Minibinder design against a plant trafficking protein particle complex subunit

A phenylalanine surrounded by leucines and isoleucines marks the largely helical site studied here, on a trafficking protein particle complex subunit from a flowering plant (Magnoliopsida). Every structure and every effect on binding described below is predicted by computation, not measured.

Target sequence: MAPVAPRSGDAIFANIEHVNAELFTLTYGAIVRQLLTDLEEVDEVNKQLDQMGYNIGIRLIDEFLAKSNVSSCVDFRETAEVIAKVGLKMFIGVTASVTNWNAEGTCCSIVLEDNPLVDFVELPDTYQGLHYCNILSGVIRGALDMVSMKAEVTWLRDALRGDDVFELQVKLLKQVPEEYPYKDDE

Starting binder, 65 residues: SFSNRATFLLYLLEENKELREKLRKKLGDERARIFFKFLKDQKDGSKDAKGIDSEDMEAFKEVLS

Here is the predicted structure of the unmutated complex.
């Protein structure tokens, strides 16, 4: 018997970041399956994932701003870049970029280049209309809302639905003046 | 630096009472406490944070599958 073989617990300690990614993927999968079981319509599953993401996104951006001392979330173009390149990577491990700006600077795409949320995920064809990662549309919308930017976030492409990439359109609908935000959270 | 996925995981679990109760029922109180303490230690960036041994990890994966 080889006396130097590491204990299984020691191996897990050496791979803590990998363990966190796997637990995240499995936990999210369990939530999606639970919603599909509990709800009759795929559109309601998408809505619940979006609302869940919105609630989380508000909290994540608050923690991000507290930790990073970012003070310039008044420009939509800069904010979209920070969310895509720093925020999604920091909290979810998603590598993303911002593309397809319109002339007015009010609409862009967030394109996911590396998305660990979907590692080892295959969707049956029976879930037509499901956006498995729809929590991300909510997270982006909630993060923007927390910095006074009302946005519509929609999927343009979804790789789990046969597209070549995950692409979210982010469209700024309204930017609320910071001096009077007291009742917007209600 | 530490993994911020633990932050997102904790917020996911806070939003999903039914899944939290399933974890507690299937794992038992002690393993559920270990699971949540692991995530909290990772979120807080504790230098004394410990991993999860393989028996506990397999139990977590089974309940989440």
């Amino acid at each position: 018997m080889a006396p130097v073989a590491p204990r299984s617990g020691d191996a897990i300690f050496a791979n803590i970041e990998h363990v966190n990614a796997e637990l995240f993927t499995l936990t999210y999968g369990a939530i999606v399956r639970q919603l599909l079981t509990d709800l009759e319509e795929v559109d309601e599953v998408n809505k619940q994932l979006d609302q869940m993401g919105y609630n989380i996104g508000i909290r994540l951006i608050d923690e991000f701003l507290a930790k990073s001392n970012v003070s310039s979330c008044v420009d939509f173009r800069e904010t979209a870049e920070v969310i895509a390149k720093v925020g999604l990577k920091m909290f979810i491990g998603v590598t993303a970029s911002v593309t397809n700006w319109n002339a007015e600077g009010t609409c862009c795409s967030i394109v996911l280049e590396d998305n660990p949320l979907v590692d080892f995920v295959e969707l049956p064809d029976t879930y037509q209309g499901l956006h498995y990662c729809n929590i991300l549309s909510g997270v982006i919308r909630g993060a923007l809302d927390m910095v006074s930017m009302k946005a519509e976030v929609t999927w343009l492409r979804d790789a789990l639905r046969g597209d070549d990439v995950f692409e979210l359109q982010v469209k700024l609908l309204k930017q609320v003046p910071e001096e009077y935000p007291y009742k917007d959270d209600e | 630096s530490f993994s911020n996925r633990a932050t997102f995981l904790l917020y996911l679990l806070e939003e999903n009472k039914e899944l939290r109760e399933k974890l507690r029922k299937k794992l038992g109180d002690e393993r559920a406490r270990i699971f949540f303490k692991f995530l909290k230690d990772q979120k807080d960036g504790s230098k004394d944070a410990k991993g999860i041994d393989s028996e506990d990890m397999e139990a977590f994966k089974e309940v989440l599958s």

The binder lays its first helix against target Phe24, Ile56 and Leu60, while its fourth helix meets target Leu23 and Leu26. Each design applies swaps to the parent, the best binder so far. Residues belong to the binder unless marked as the target's.

Design 1. R5Q replaces an arginine that forms a salt bridge with target Glu17 and contacts target Ala21, Phe24 and Ile92, while R33E changes a residue with no steady contact. The pair is predicted to be neutral, and the parent stays. Gln5 keeps only target Phe24, and Glu33 makes no lasting contact, so the salt bridge appears dispensable.

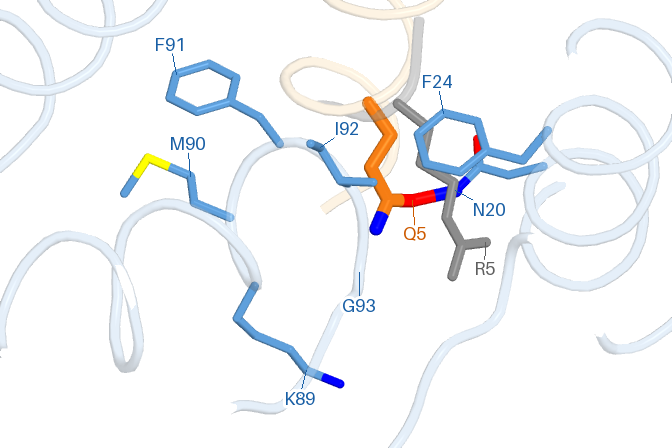
R5Q near target Phe24 and Ile92, with the old side chain gray, the new one orange and target residues blue. Dashes in these pictures mark polar contacts in a single prediction; some don't hold up in repeat predictions, and the text doesn't count them.

Design 2. F2L changes a residue that grazes target Lys67. Y11A removes a ring that lies against target Ile56, Arg59 and Leu60 and hydrogen-bonds to target Glu63. The result is a poorer predicted binder and is dropped. Leu2 only brushes target Asn20, and Ala11 reaches just target Ile56. Lost coverage at position 11 is the likelier cause.

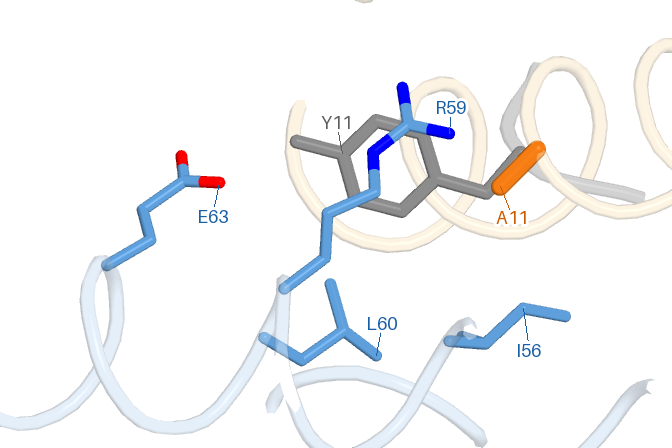
Y11A with target Ile56, Arg59, Leu60 and Glu63.

Design 3. R5E reverses the charge beside target Glu17, and L12N replaces a leucine touching target Phe24, Ile31 and Ile56. E15A removes a side chain lying along target Met52, Asn55 and Ile56, and D53N alters a light contact with target Ile12. This design scores far below the parent. The binder shifts, Glu5 ends up near the like-charged target Glu63, and the other three new residues make little or no contact. Charge repulsion and a polar group facing a greasy patch may both contribute.

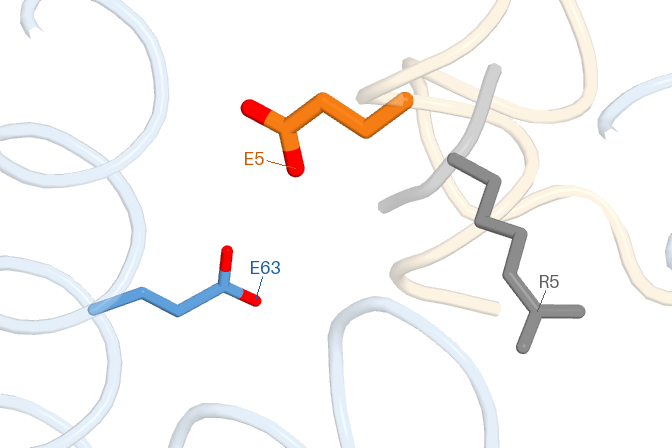
R5E and target Glu63, with the old binder laid onto the new pose.

Design 4. R31L changes a third-helix residue with no steady contact, and D53S changes the loop residue that grazes target Ile12. Together they are predicted to be beneficial, and this design becomes the parent. Neither new side chain holds on to the target, so direct contacts do not explain the gain. Elsewhere, Leu19 settles against target Gln34, Leu35 and Met52, although a few first-helix and loop contacts disappear.

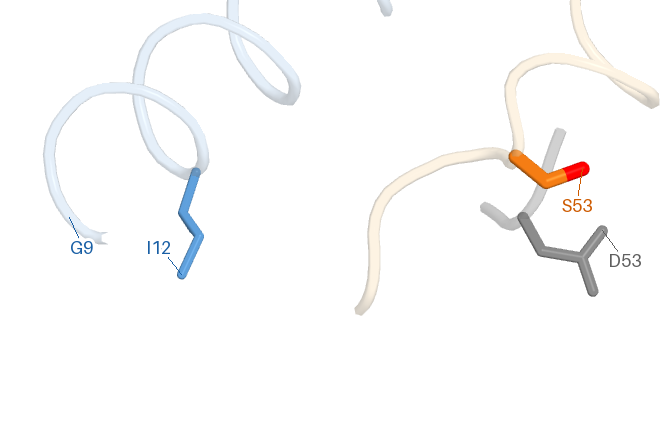
D53S near target Gly9 and Ile12.

Design 5. L19M, L23M, F35M and L64M introduce four methionines. In the parent, Leu19 meets target Gln34, Leu35 and Met52, Leu23 grazes target Thr27, Phe35 covers target Leu23 and Thr27, and Leu64 rests on target Leu26. By the model, this design is less likely to bind, and it is set aside. All four methionines find contacts, but Met19 loses target Met52, Met35 loses target Thr27 and Met64 leaves target Leu26. Their flexibility may make for a looser fit.

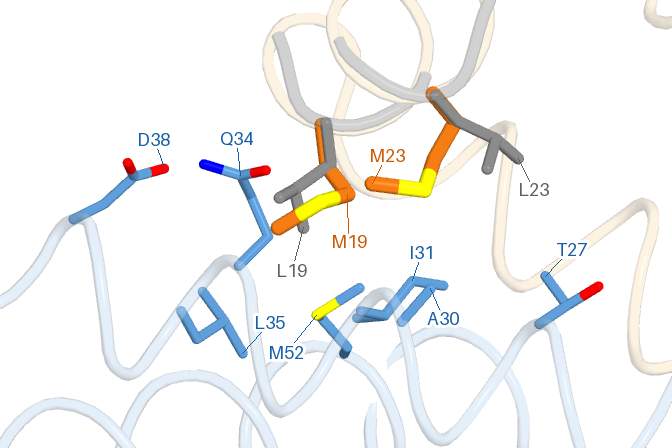
L19M and L23M with target Thr27, Ala30, Ile31, Gln34 and Leu35.

Design 6. N4Y changes a residue on target Met90 and Phe91, and R5Q one on target Ala21 and Phe24. L23F and G51D enlarge residues that just reach target Thr27 and Ile16, respectively. This is a better predicted binder, and all four swaps pass into the new parent. Tyr4 adds target Lys67, Gln5 meets target Phe24 and Phe91, Phe23 covers target Thr27 and Ala30, and Asp51 rests on target Ile16. Filling these loosely occupied edges plausibly helps, though no swap can be credited alone.

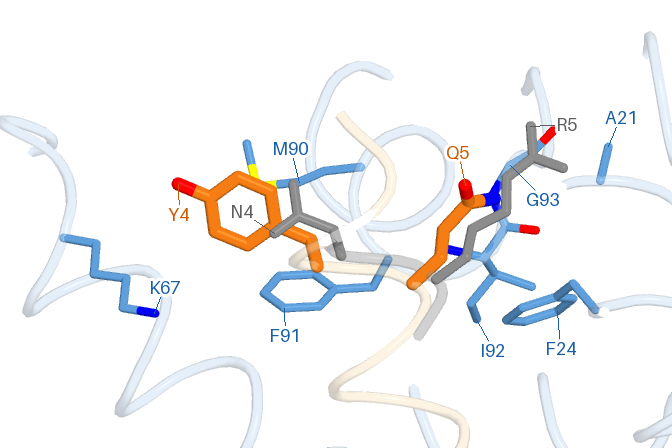
R5Q and N4Y with target Phe24, Lys67, Met90 and Phe91.

Design 7. F8N replaces the ring seated among target Phe24, Ile56, Leu60 and Ile92, and E14F removes a salt bridge to target Arg59. The combination is predicted to be strongly deleterious. The binder moves, leaving Asn8 without a steady partner and Phe14 against target Thr27. A small polar amide is probably unable to anchor the helix in this hydrophobic pocket, and the missing salt bridge may add to the cost.

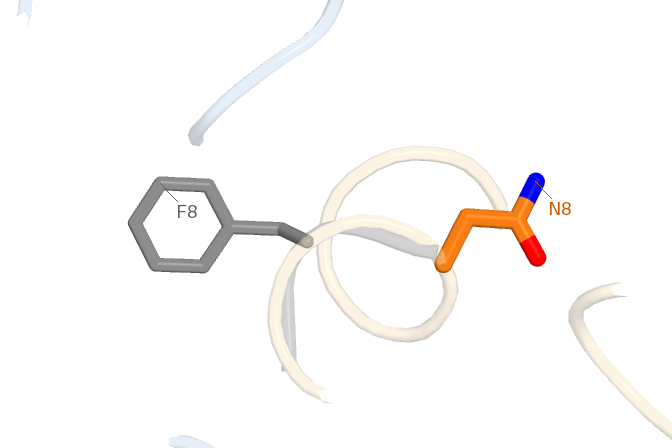
F8N, with the old binder laid onto the new pose and no target residue close enough to draw.

Design 8. L12S changes a contact with target Ile56, and L19I one with target Gln34, Leu35 and Met52. F35D and F38D put acids in place of two rings on target Leu23. The design is far less likely to bind, by the model. No reliable placement emerges, so its contacts cannot be read. Making three hydrophobic contacts polar or charged could undermine both the interface and the binder's fold.

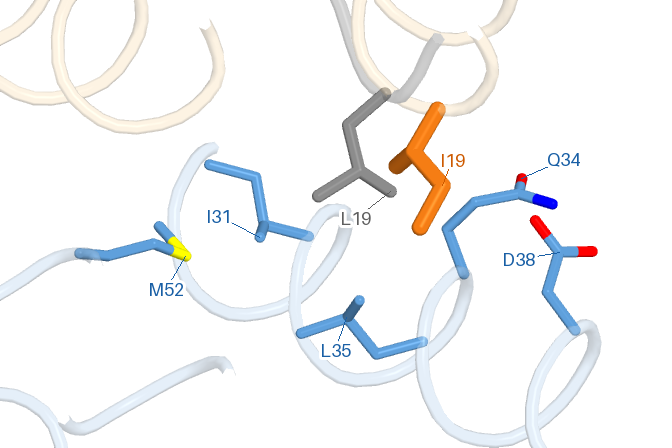
L19I with target Ile31, Gln34, Leu35 and Met52.

Design 9. F2Q removes a ring now lying on target Asn20 and Phe24, and L9F enlarges a residue on target Phe24 and Thr27. L13I changes a contact with target Ile31, and F35L one with target Leu23 and Thr27. The outcome is a much poorer predicted binder. Gln2 only grazes target Lys67, Phe9 adds target Leu23, Ile13 moves to target Thr27, and Leu35 keeps only target Leu23. The Glu14 salt bridge also disappears. Shape seems to matter here as well as hydrophobicity.

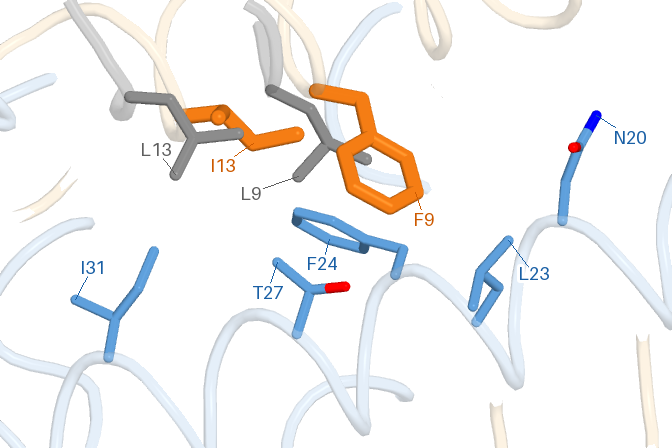
L9F and L13I with target Leu23, Phe24, Thr27 and Ile31.

Design 10. L9M alters the leucine on target Phe24 and Thr27, and K22R alters a lysine that touches target Gln34 and pairs with target Asp38. The design scores below the parent, which is kept. Arg22 preserves the salt bridge, while Met9 trades target Thr27 for target Leu23. With the charge pair intact, a poorer fit at position 9 is the more plausible explanation.

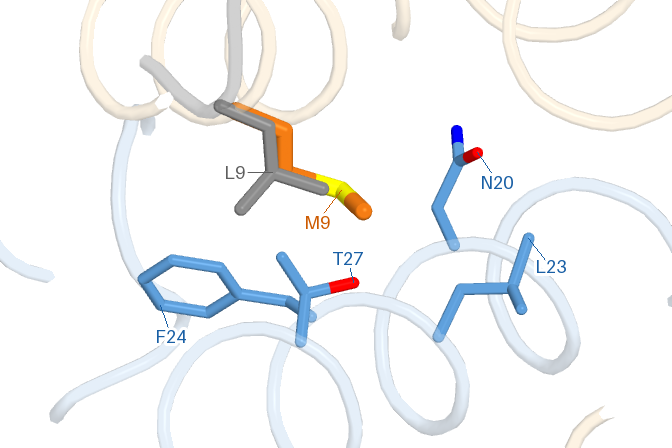
L9M with target Asn20, Leu23, Phe24 and Thr27.

Design 11. Y4N restores the original residue beside target Lys67, Met90 and Phe91. Y11F removes the hydroxyl that bonds to target Glu63. Predicted binding is essentially unchanged, and neither swap is carried forward. Asn4 hydrogen-bonds to target Lys67 and retains the other two contacts, while Phe11 still covers target Ile56, Arg59, Leu60 and Glu63. The ring at position 11 apparently matters more than its hydroxyl.

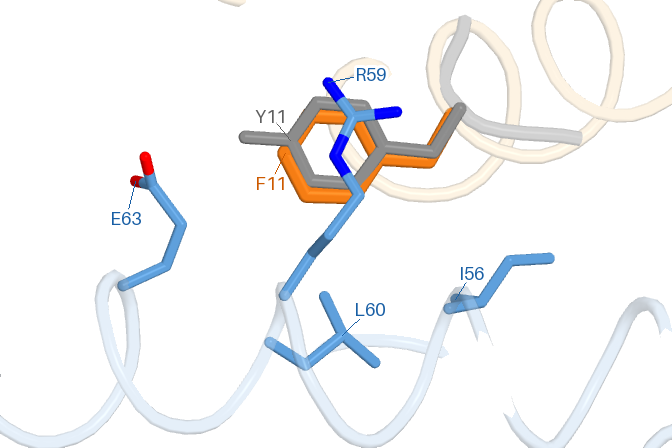
Y11F with target Ile56, Arg59, Leu60 and Glu63.

Design 12. T7D changes a residue barely reaching target Leu60 and Glu63, and Y11T removes the ring over target Ile56, Arg59 and Leu60. D51V and L64F alter contacts with target Ile16 and Leu26, respectively. The set is predicted to be deleterious and is discarded. Asp7 and Thr11 make polar contacts with target Arg59, Val51 stays on target Ile16, and Phe64 adds target Thr27 and Ala30. These gains seemingly fail to replace the ring, especially as Phe8 loses target Phe24 and Ile92.

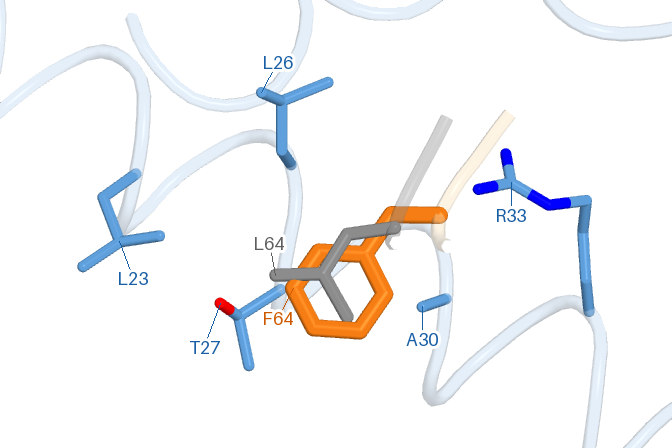
L64F with target Leu26, Thr27, Ala30 and Arg33.

Design 13. F8L and Y11H change the two rings that share target Ile56 and Leu60. F23Y adds a hydroxyl near target Thr27 and Ala30, and I52V shortens a residue grazing target Val19 and Leu23. This design scores far below the parent, and the model cannot place it with confidence. Leucine may underfill the pocket while histidine offers a smaller, more polar ring, but no contacts are available to check this.

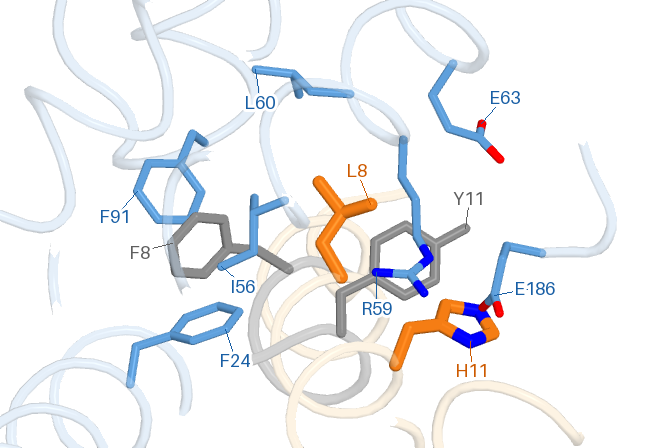
F8L and Y11H with target Phe24, Ile56, Arg59, Leu60 and Glu63.

Design 14. F8I and L9A shrink neighbors that both touch target Phe24. N16Q lengthens a loop residue with no steady contact, and L19M changes the leucine on target Gln34, Leu35 and Met52. The predicted effect is severely deleterious. Ile8 contacts target Phe24 and Phe91 but loses target Ile56, Leu60 and Ile92. Ala9 and Gln16 make only glancing contacts, and Met19 exchanges target Met52 for target Ile31. The thinned center of the interface is the likely problem.

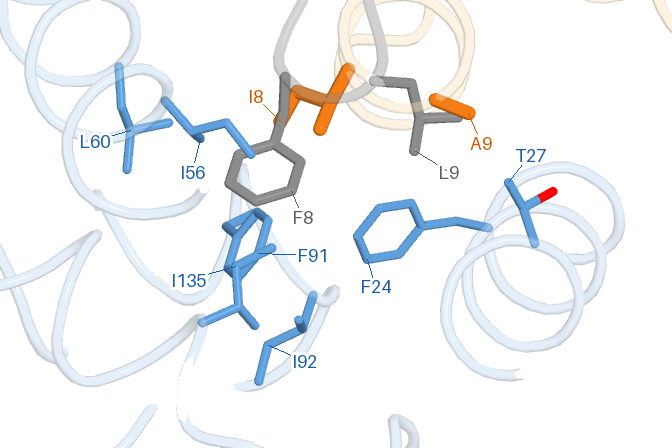
F8I and L9A with target Phe24, Thr27, Ile56, Leu60 and Phe91.

Design 15. Q5K, F8E and L9V change three residues touching target Phe24, and L12M changes the leucine on target Ile56. By the model, the resulting binder is much less likely to bind. It shifts position, with Glu8 pairing with target Arg59 and keeping only target Ile56 from the pocket. Lys5 meets target Asn20 and Ile92, Val9 retains the leucine's partners, and Met12 reaches target Phe24, Ile31 and Met52. A salt bridge at the rim appears a poor substitute for a buried ring.

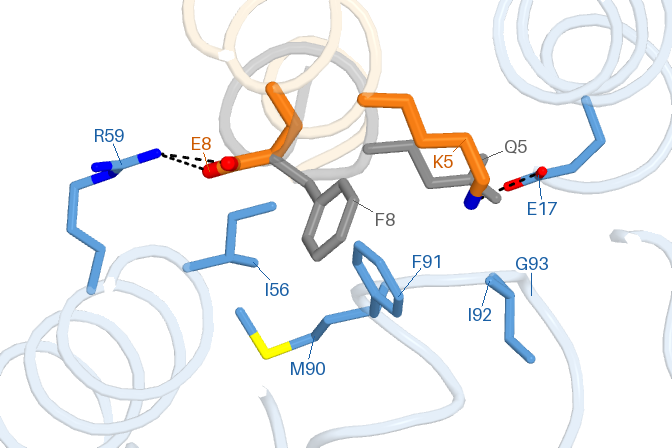
Q5K and F8E with target Ile56, Arg59, Phe91 and Ile92.

Design 16. Y4D places an acid where tyrosine meets target Lys67, Met90 and Phe91. K40R, K43R and D44K change third-helix residues without steady contacts. The design scores about level with the parent, which remains. Asp4 forms a salt bridge with target Lys67 and keeps the other two partners, while the remaining new residues stay unengaged. Position 4 seems to accept either a ring or a small polar group.

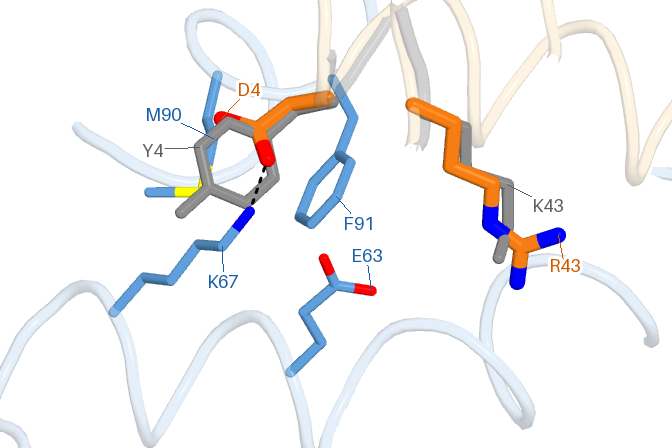
Y4D and K43R with target Glu63, Lys67, Met90 and Phe91.

The best binder overall is design 6, which carries N4Y, R5Q, L23F, R31L, G51D and D53S. It scores far above the starting binder, and its interface is predicted with confidence.

Final sequence: SFSYQATFLLYLLEENKELREKFRKKLGDELARIFFKFLKDQKDGSKDAKDISSEDMEAFKEVLS

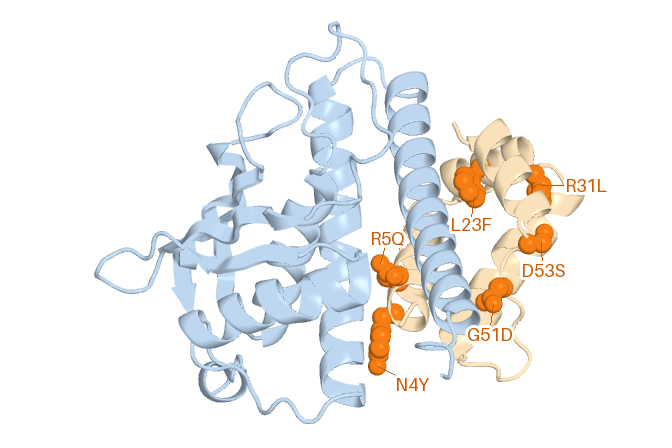
The final complex, with the target pale blue, the binder pale orange and side chains that differ from the start as orange spheres.

For this target, the predictions favor a helix presenting a closely fitted hydrophobic face. Phe8 fills the pocket formed by target Phe24, Ile56, Leu60 and Ile92. Every design replacing it is a much poorer predicted binder, although each carries other swaps too. Position 11 favors tyrosine or phenylalanine over target Ile56, Arg59 and Leu60, and leucine is the best-supported choice at positions 9, 12 and 19.

A second patch, around target Leu23, Leu26, Thr27 and Ala30, is covered by Phe23, Phe35, Phe38 and Leu64. At the rim, Glu14, Lys22 and Lys61 complement target Arg59, Asp38 and Glu22, though their individual value is untested. Position 4 tolerates tyrosine, asparagine or aspartate, and position 5 arginine or glutamine.

The predictions argue against small or polar residues at positions 8, 11 and 12, acids on the patch around target Leu23, and wholesale replacement with methionine. Above all, they disfavor trading central hydrophobic packing for polar contacts at the edge.